A nanobody against a Micrococcaceae helix-turn-helix transcriptional regulator

The starting design was a 118-residue nanobody that lay against a helix-turn-helix transcriptional regulator from Micrococcaceae, using both its CDR loops and its framework. All structures and binding effects described here were computed, not measured.

Target sequence: MRLKNRDLLRAMVIVQEDVDTARKTGRPIPASKTPQRALADRAGVTGGFINHLTSGRRKSCEPRTAERISEALQIPLDVLFDSDETHGRSKKVSPKK

Starting design: QVQLVEYGGGSVQAGGYLRLSCVASGSIGSINSAGWYRQAPGKERELVASIYNNGVIFYADSVKGRFTISRDNAKNTVYLQMNSLKPEDTAVYYCAANFRGNRSIWYWGQGTQVTVSS

Structure prediction before any mutation:
């Protein structure tokens, strides 16, 4: 799935700018922001993977990873992520119900 | 059947205020997380404010100090007080929530238009 709102992800996750701002102003990092390692642990990825998403070096992840990130941040999946492509996704996951 | 319905949208002049309400109905139990999202034409939907069951509140930088999110668990209602409104706040505002019975399912309201004229 493609990260479609990197600014929102960066607003919910501690990034280097937050650390630098806290140091310069003496103000604490907002309690609403999640440390990258904590998010990585919940998503089953490395801290570097989260850093690459927040920095824009990585623009997509596996659907399960996207689901775990979205649940950890309590943001609807389709607000934060999009399908990698809109082409030909034939979802035939038609298990009965 | 769960429904979220937004109330309180409308048109105001810059510097004005509006109060949005999001009322949850149906056999759904307690709100786990809830938030207000907005979408201006041609833009991605953005998170404006959210409130979690542990009392943590998030605000987008663009609305900090001007907007206040709150909730009334007895009424299954979430509020957004919008003060010092700017033309840039013009958007359709959506309420979204998940519930303790199933945190994997998000419910969305139909949206309410907020228009701020200069």
């Amino acid at each position: 799935m493609r990260l479609k709102n990197r600014d929102l992800l960066r607003a919910m996750v501690i990034v280097q700018e937050d650390v630098d701002t806290a140091r310069k102003t003496g103000r604490p990092i907002p309690a609403s922001k999640t440390p990258q390692r904590a998010l990585a642990d919940r998503a089953g990825v490395t801290g570097g993977f989260i850093n690459h998403l927040t920095s824009g070096r990585r623009k997509s992840c596996e659907p399960r990873t996207a689901e775990r990130i979205s649940e950890a941040l309590q943001i609807p999946l389709d607000v934060l992520f999009d399908s990698d492509e809109t082409h030909g996704r034939s979802k035939k996951v038609s298990p009965k119900k | 059947q769960v429904q979220l319905v937004e109330y309180g949208g409308g048109s105001v002049q810059a510097g004005g205020y509006l109060r949005l309400s999001c009322v949850a109905s149906g056999s759904i139990g307690s709100i786990n997380s809830a938030g207000w999202y907005r979408q201006a034409p041609g833009k991605e939907r953005e998170l404006v404010a959210s409130i979690y069951n542990n009392g943590v509140i998030f605000y987008a930088d663009s609305v900090k100090g001007r907007f206040t999110i709150s909730r009334d668990n007895a009424k299954n209602t979430v509020y957004l007080q919008m003060n010092s409104l700017k033309p840039e706040d013009t958007a359709v505002y959506y309420c979204a929530a998940n519930f303790r019975g199933n945190r994997s399912i998000w419910y969305w309201g139909q949206g309410t238009q907020v228009t701020v004229s200069s």

Residues are numbered sequentially along each chain, not by an antibody scheme. Q74, in a target loop, formed hydrogen bonds with the binder's N32, S33 and N98 and lay against its Y52. Binder W106 covered target Q74, I75 and P76, while framework residues Y37 and W108 met target P76 and V79. The binder's L47 and F58 rested on the target helix bearing L8, A11 and M12, and its V56 touched target S32. Binder E44 formed a salt bridge with target K4, and binder R103 sat near the like-charged target R42.

1. The change S33I replaced the CDR1 serine that hydrogen-bonded to target Q74. Versus the starting design, the mutant was predicted to be a far weaker binder. No reliable pose emerged. A branched hydrocarbon cannot make that bond and may have crowded the glutamine.

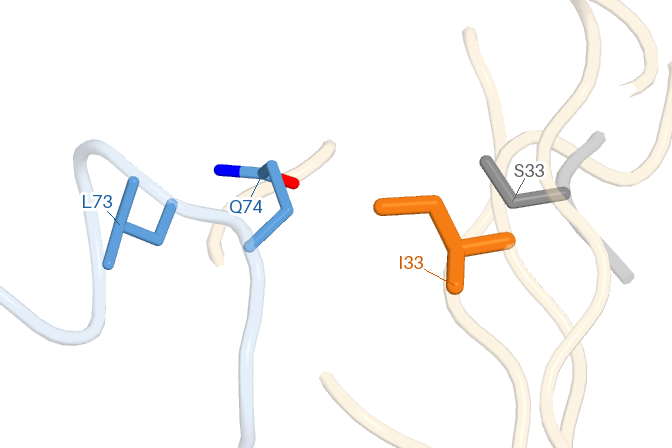
S33I beside target L73 and Q74, with the old side chain gray, the new one orange and target residues blue. Throughout, dashed lines are the polar contacts of just the one model drawn; a bond that most other predictions lack is treated as absent in the text.

2. Y52F removed the hydroxyl from a CDR2 ring that lay against target Q74. In the model this made for a better binder, and it was kept. F52 touched target M12 as well as Q74. Around Q74, binder S33 added packing and the backbone of binder N53 formed a hydrogen bond, while N32 and N98 lost theirs. The less polar ring probably suited the neighboring methionine.

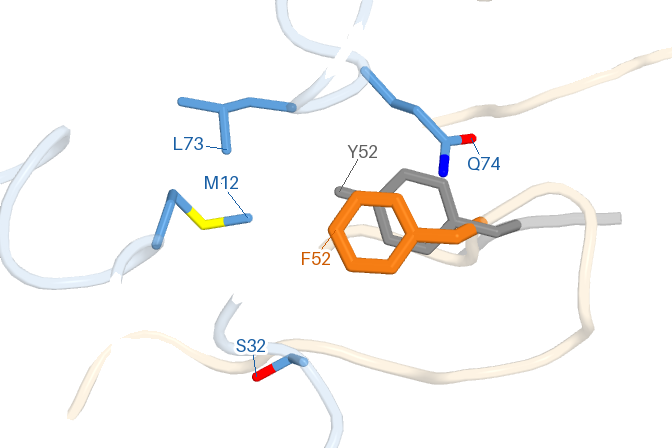
Y52F with target M12, S32, L73 and Q74.

3. A96G took the methyl group from a CDR3 residue that only grazed target P76. It left the binder much weaker in prediction than the best design so far, with no dependable pose. So slight a contact does not explain the loss, though glycine may have loosened the base of the loop.

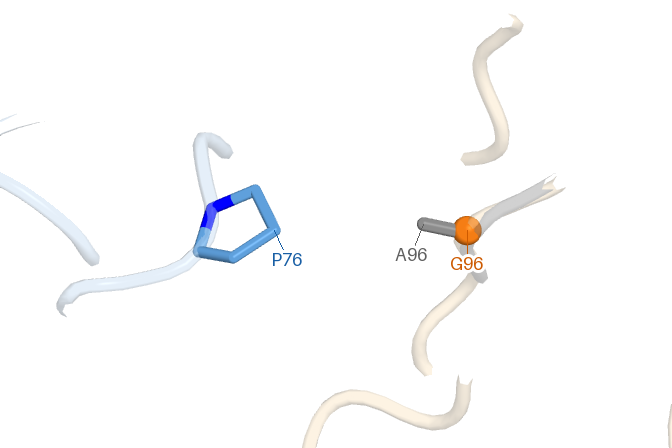
A96G near target P76, with the mutant laid onto the earlier pose.

4. N53D altered the CDR2 residue whose backbone bonded to target Q74. With it installed, the binder was expected to prove superior, and the change was carried forward with Y52F. D53 kept the backbone bond and added side-chain hydrogen bonding and packing with the glutamine. A carboxylate is a good acceptor for an amide's NH2 group, which may account for the gain.

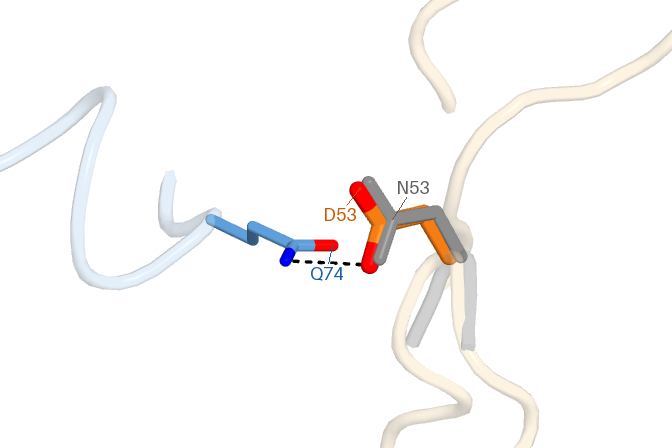
N53D beside target Q74.

5. S33Q lengthened the binder serine that now both bonded to and pressed against target Q74. Versus the best design so far, the mutant was computed to bind far more weakly, and it could not be placed with confidence. Polarity apparently could not compensate for the extra length.

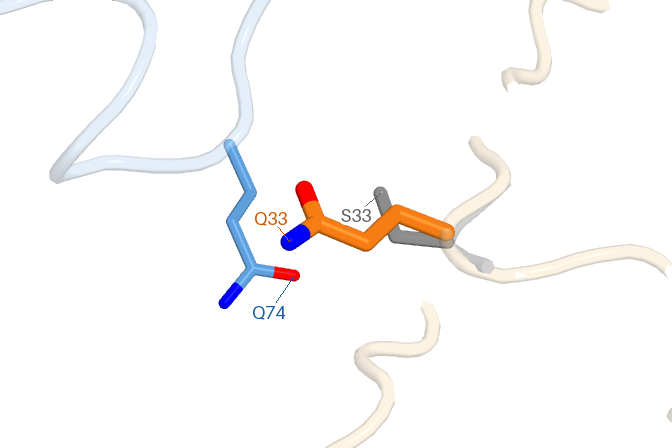
S33Q near target Q74, with the mutant laid onto the earlier pose.

6. D53T exchanged the binder aspartate that gripped target Q74 for threonine. This made for a worse predicted binder. T53 retained the hydrogen bonds but not the packing, and binder F52 lost a contact with target S32. Hydrogen bonding alone seemed insufficient without aspartate's shape or charge.

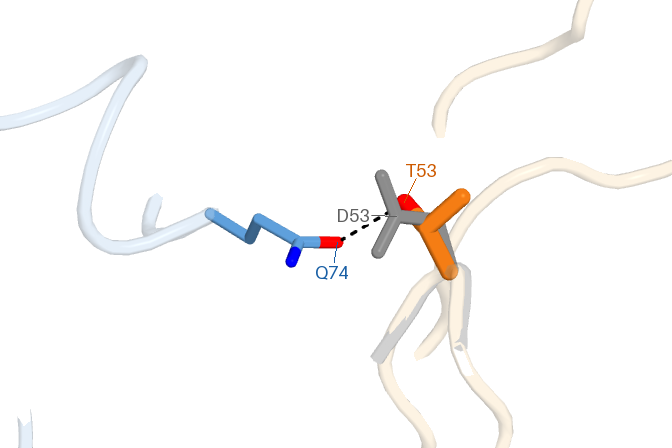
D53T beside target Q74.

7. F58G removed the CDR2 ring that covered target A11, M12 and S32. It left the modelled binder far weaker. G58 merely brushed target S32, and binder S33 and D53 no longer nestled against target Q74. A new backbone hydrogen bond from binder R45 to target N5 evidently could not replace the lost nonpolar surface.

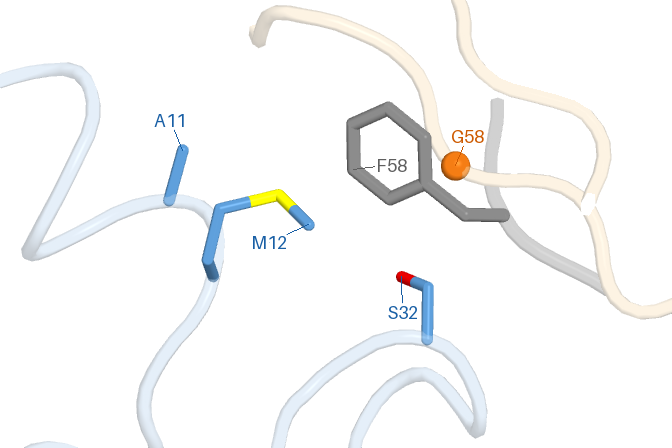
F58G with target A11, M12 and S32.

8. S33A stripped the hydroxyl from the binder serine that bonded to target Q74. With it installed, the binder was expected to prove markedly inferior. The pose shifted and A33 scarcely reached Q74. Binder N32 regained its bond to that residue, but D53 lost its own, and F52 left target S32. Smallness alone was apparently not enough at this position.

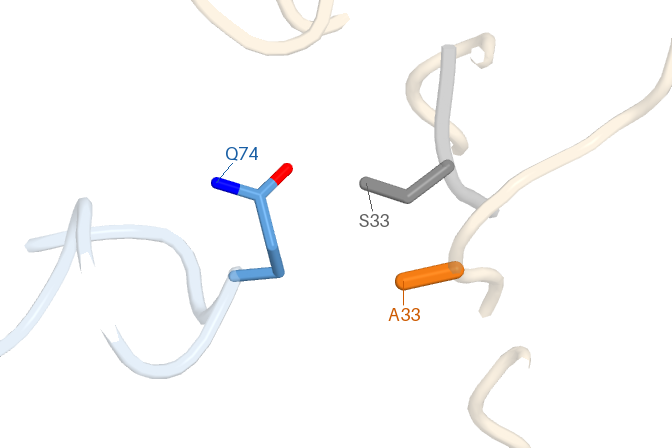
S33A beside target Q74.

9. F58V put a short, branched side chain in place of the binder ring on target A11, M12 and S32. Versus the best design so far, the mutant was predicted to be much the weaker binder. No trustworthy pose was found. Valine, though nonpolar, probably could not span the patch.

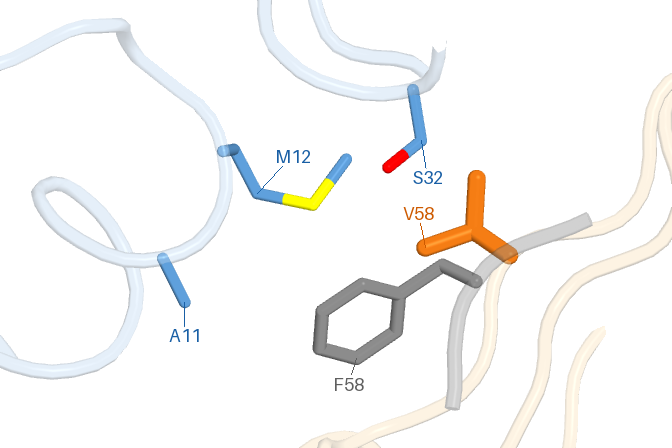
F58V with target A11, M12 and S32.

10. A96D introduced a charge where the binder's alanine lightly touched target P76. By computation it made for a far worse binder, without a settled pose. A carboxylate may have been costly to bury there, and the glycine result also suggested a structural role for alanine.

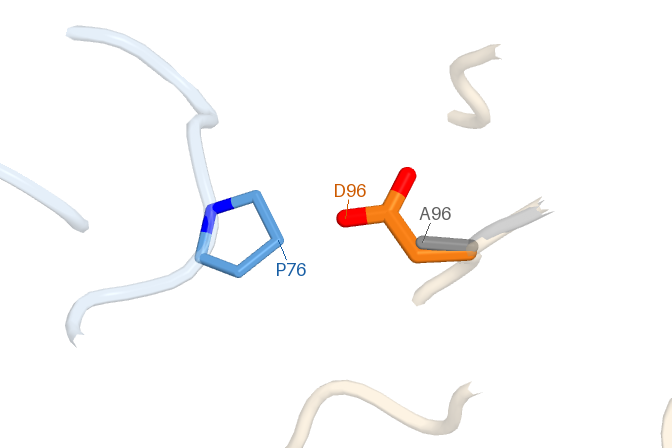
A96D near target P76, with the mutant laid onto the earlier pose.

11. F58L substituted leucine for the binder ring that lay over target A11, M12 and S32. It left predicted binding much weaker. L58 still met target M12 and S32 but missed A11. Taken with glycine and valine, this implied a need for the reach and flat face of an aromatic ring.

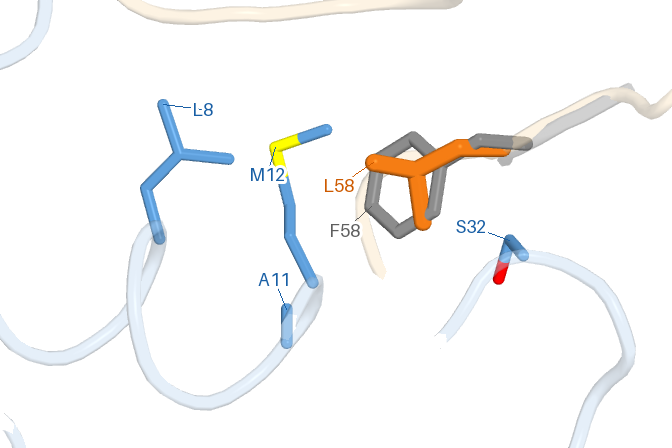
F58L with target L8, A11, M12 and S32.

12. S33N placed a short amide where the binder's serine bonded to target Q74. With it installed, the binder was expected to prove far inferior. In a shifted pose, N33 bonded to the backbone of Q74. Binder N98 regained its bond to Q74, but D53 lost its backbone bond, Y37 left target P76, and F52 left target S32. Even modest added bulk seemed to push the interface out of register.

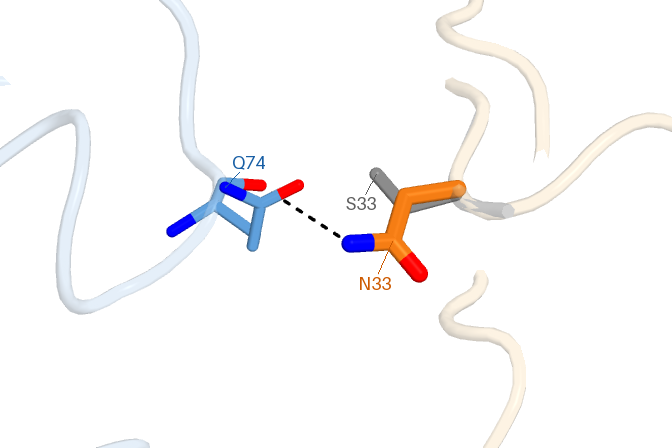
S33N near target Q74, with the old binder laid onto the new pose.

13. D53F swapped the binder aspartate bonded to target Q74 for an aromatic ring. Versus the best design so far, the mutant was modelled as a far weaker binder and had no convincing pose. The ring offered the amide no comparable acceptor and was probably too large.

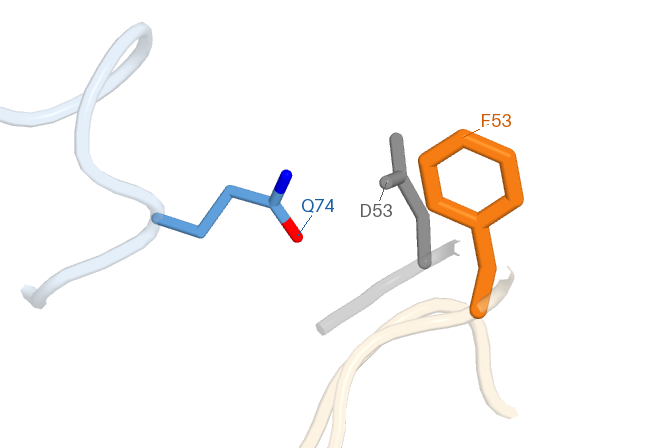
D53F near target Q74, with the mutant laid onto the earlier pose.

14. D53G deleted the same binder side chain from its place against target Q74. This made for a much worse binder in the prediction. G53 held no steady contact, and binder F52 parted from target S32. Since even the backbone bond vanished, the side chain may have helped to position the loop.

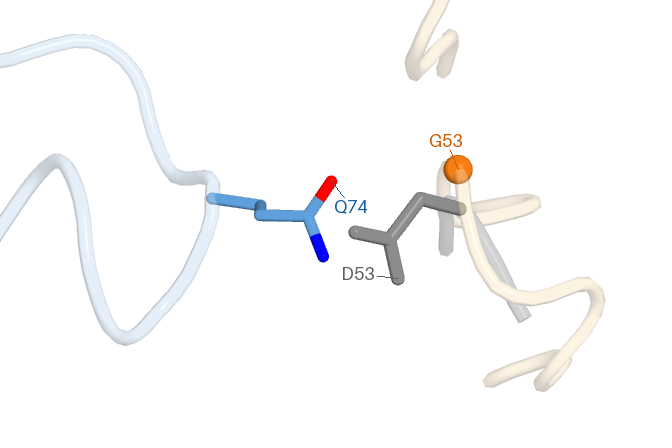
D53G beside target Q74.

15. D53L replaced the binder's carboxylate at target Q74 with a similarly branched hydrocarbon. It left computed binding far weaker. The pose moved, L53 found no lasting contact, and binder F52, V56 and F58 lost contacts with the target's A31 and S32 loop, although binder N32 bonded to Q74. Shape without polarity appeared inadequate.

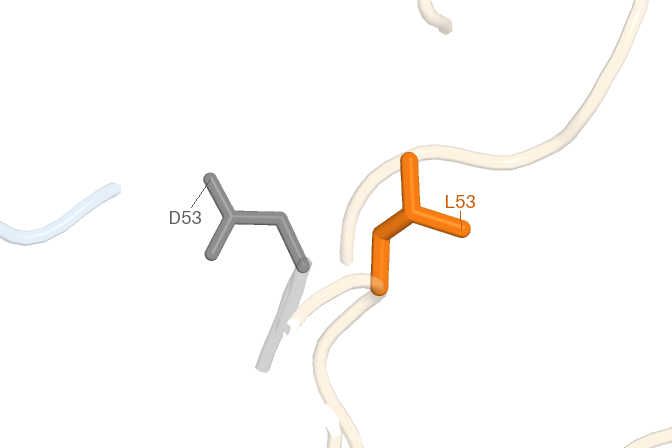
D53L, with the old binder laid onto the new pose and no target residue close enough to draw.

16. D53R lengthened the binder residue bonded to target Q74 and reversed its charge. With it installed, the binder was expected to prove greatly inferior. R53 only skimmed Q74, while binder F52 and V56 lost target S32 and A31, respectively. Arginine, a long hydrogen-bond donor, was probably a poor substitute for a compact acceptor.

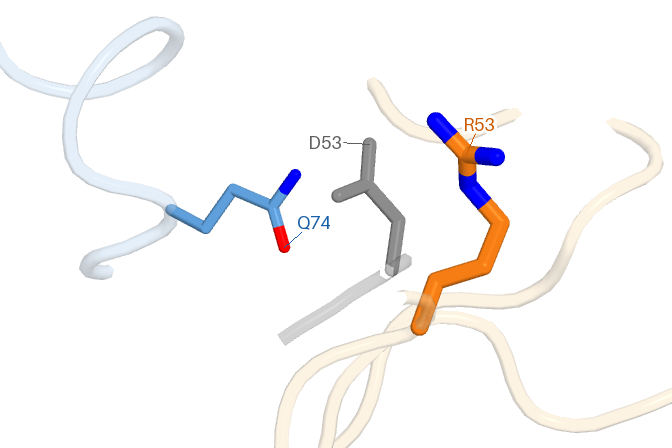
D53R beside target Q74.

17. I57A trimmed a CDR2 residue in marginal contact with target S32. Versus the best design so far, the mutant was predicted to be the stronger binder, and the change was kept. A57 remained marginal, but binder F58 gained contact with target L8, and binder S33 lost its hydrogen bond to target Q74. The benefit was probably indirect, perhaps from letting the adjacent ring settle against the helix.

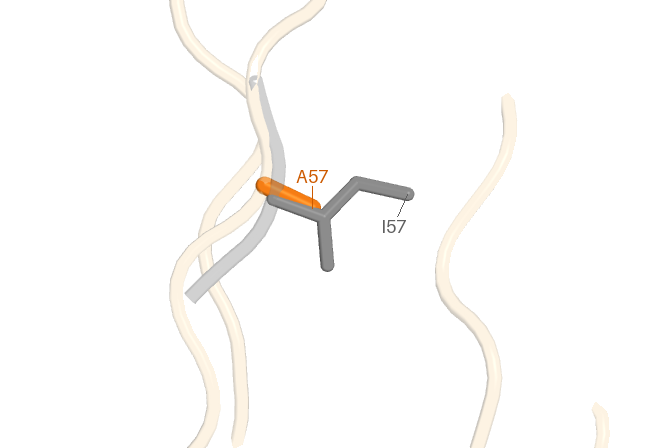
I57A, with no target residue close enough to draw.

18. F52L replaced the binder ring that bridged target M12, S32 and Q74. In the model this made for a far worse binder. The pose shifted and L52 touched only Q74, although binder S33 recovered its hydrogen bond. Leucine presumably lacked the breadth to link the target's helix and loops.

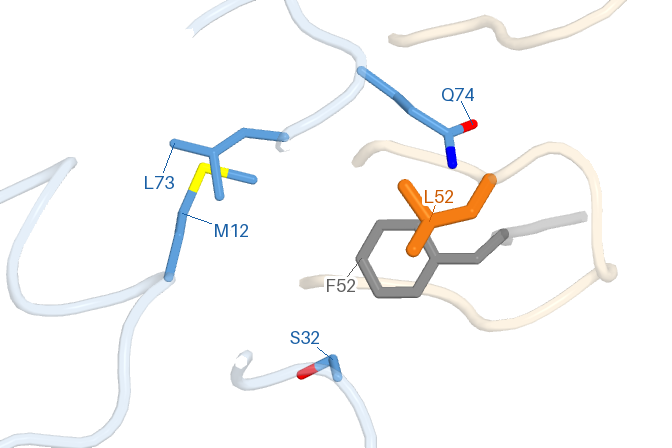
F52L with target M12, S32, L73 and Q74.

The best design overall carried Y52F, N53D and I57A, all in CDR2. It was predicted to bind far better than the starting design, and its interface was modelled with confidence.

Final design: QVQLVEYGGGSVQAGGYLRLSCVASGSIGSINSAGWYRQAPGKERELVASIFDNGVAFYADSVKGRFTISRDNAKNTVYLQMNSLKPEDTAVYYCAANFRGNRSIWYWGQGTQVTVSS

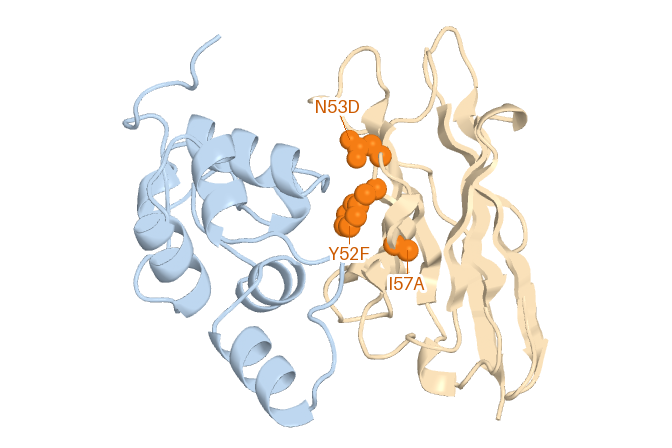
The final complex, with the target pale blue, the binder pale orange and the side chains changed from the start as orange spheres.

The predictions favored a binder that surrounds target Q74 with compact polar residues and covers the nearby helix with aromatic rings. Binder position 53 did best with aspartate, a short hydrogen-bond acceptor. Position 33 did best with serine, perhaps as much for its fit as for its hydrogen bond, which the final design lacked. Phenylalanine was preferred at 52, against target M12, S32 and Q74, and at 58, against target L8, A11 and S32. Alanine served best among the residues tried at 57 and 96, despite little direct contact.

Binder Y37, W106 and W108 covered the target's Q74 to V79 stretch, with L47 on target L8 and V56 on target A31 and S32, but these were never varied. The predictions argued against aliphatic replacements for either phenylalanine, enlarging or trimming S33, nonpolar or positive side chains at 53, aspartate at 96, and glycine at 53, 58 or 96.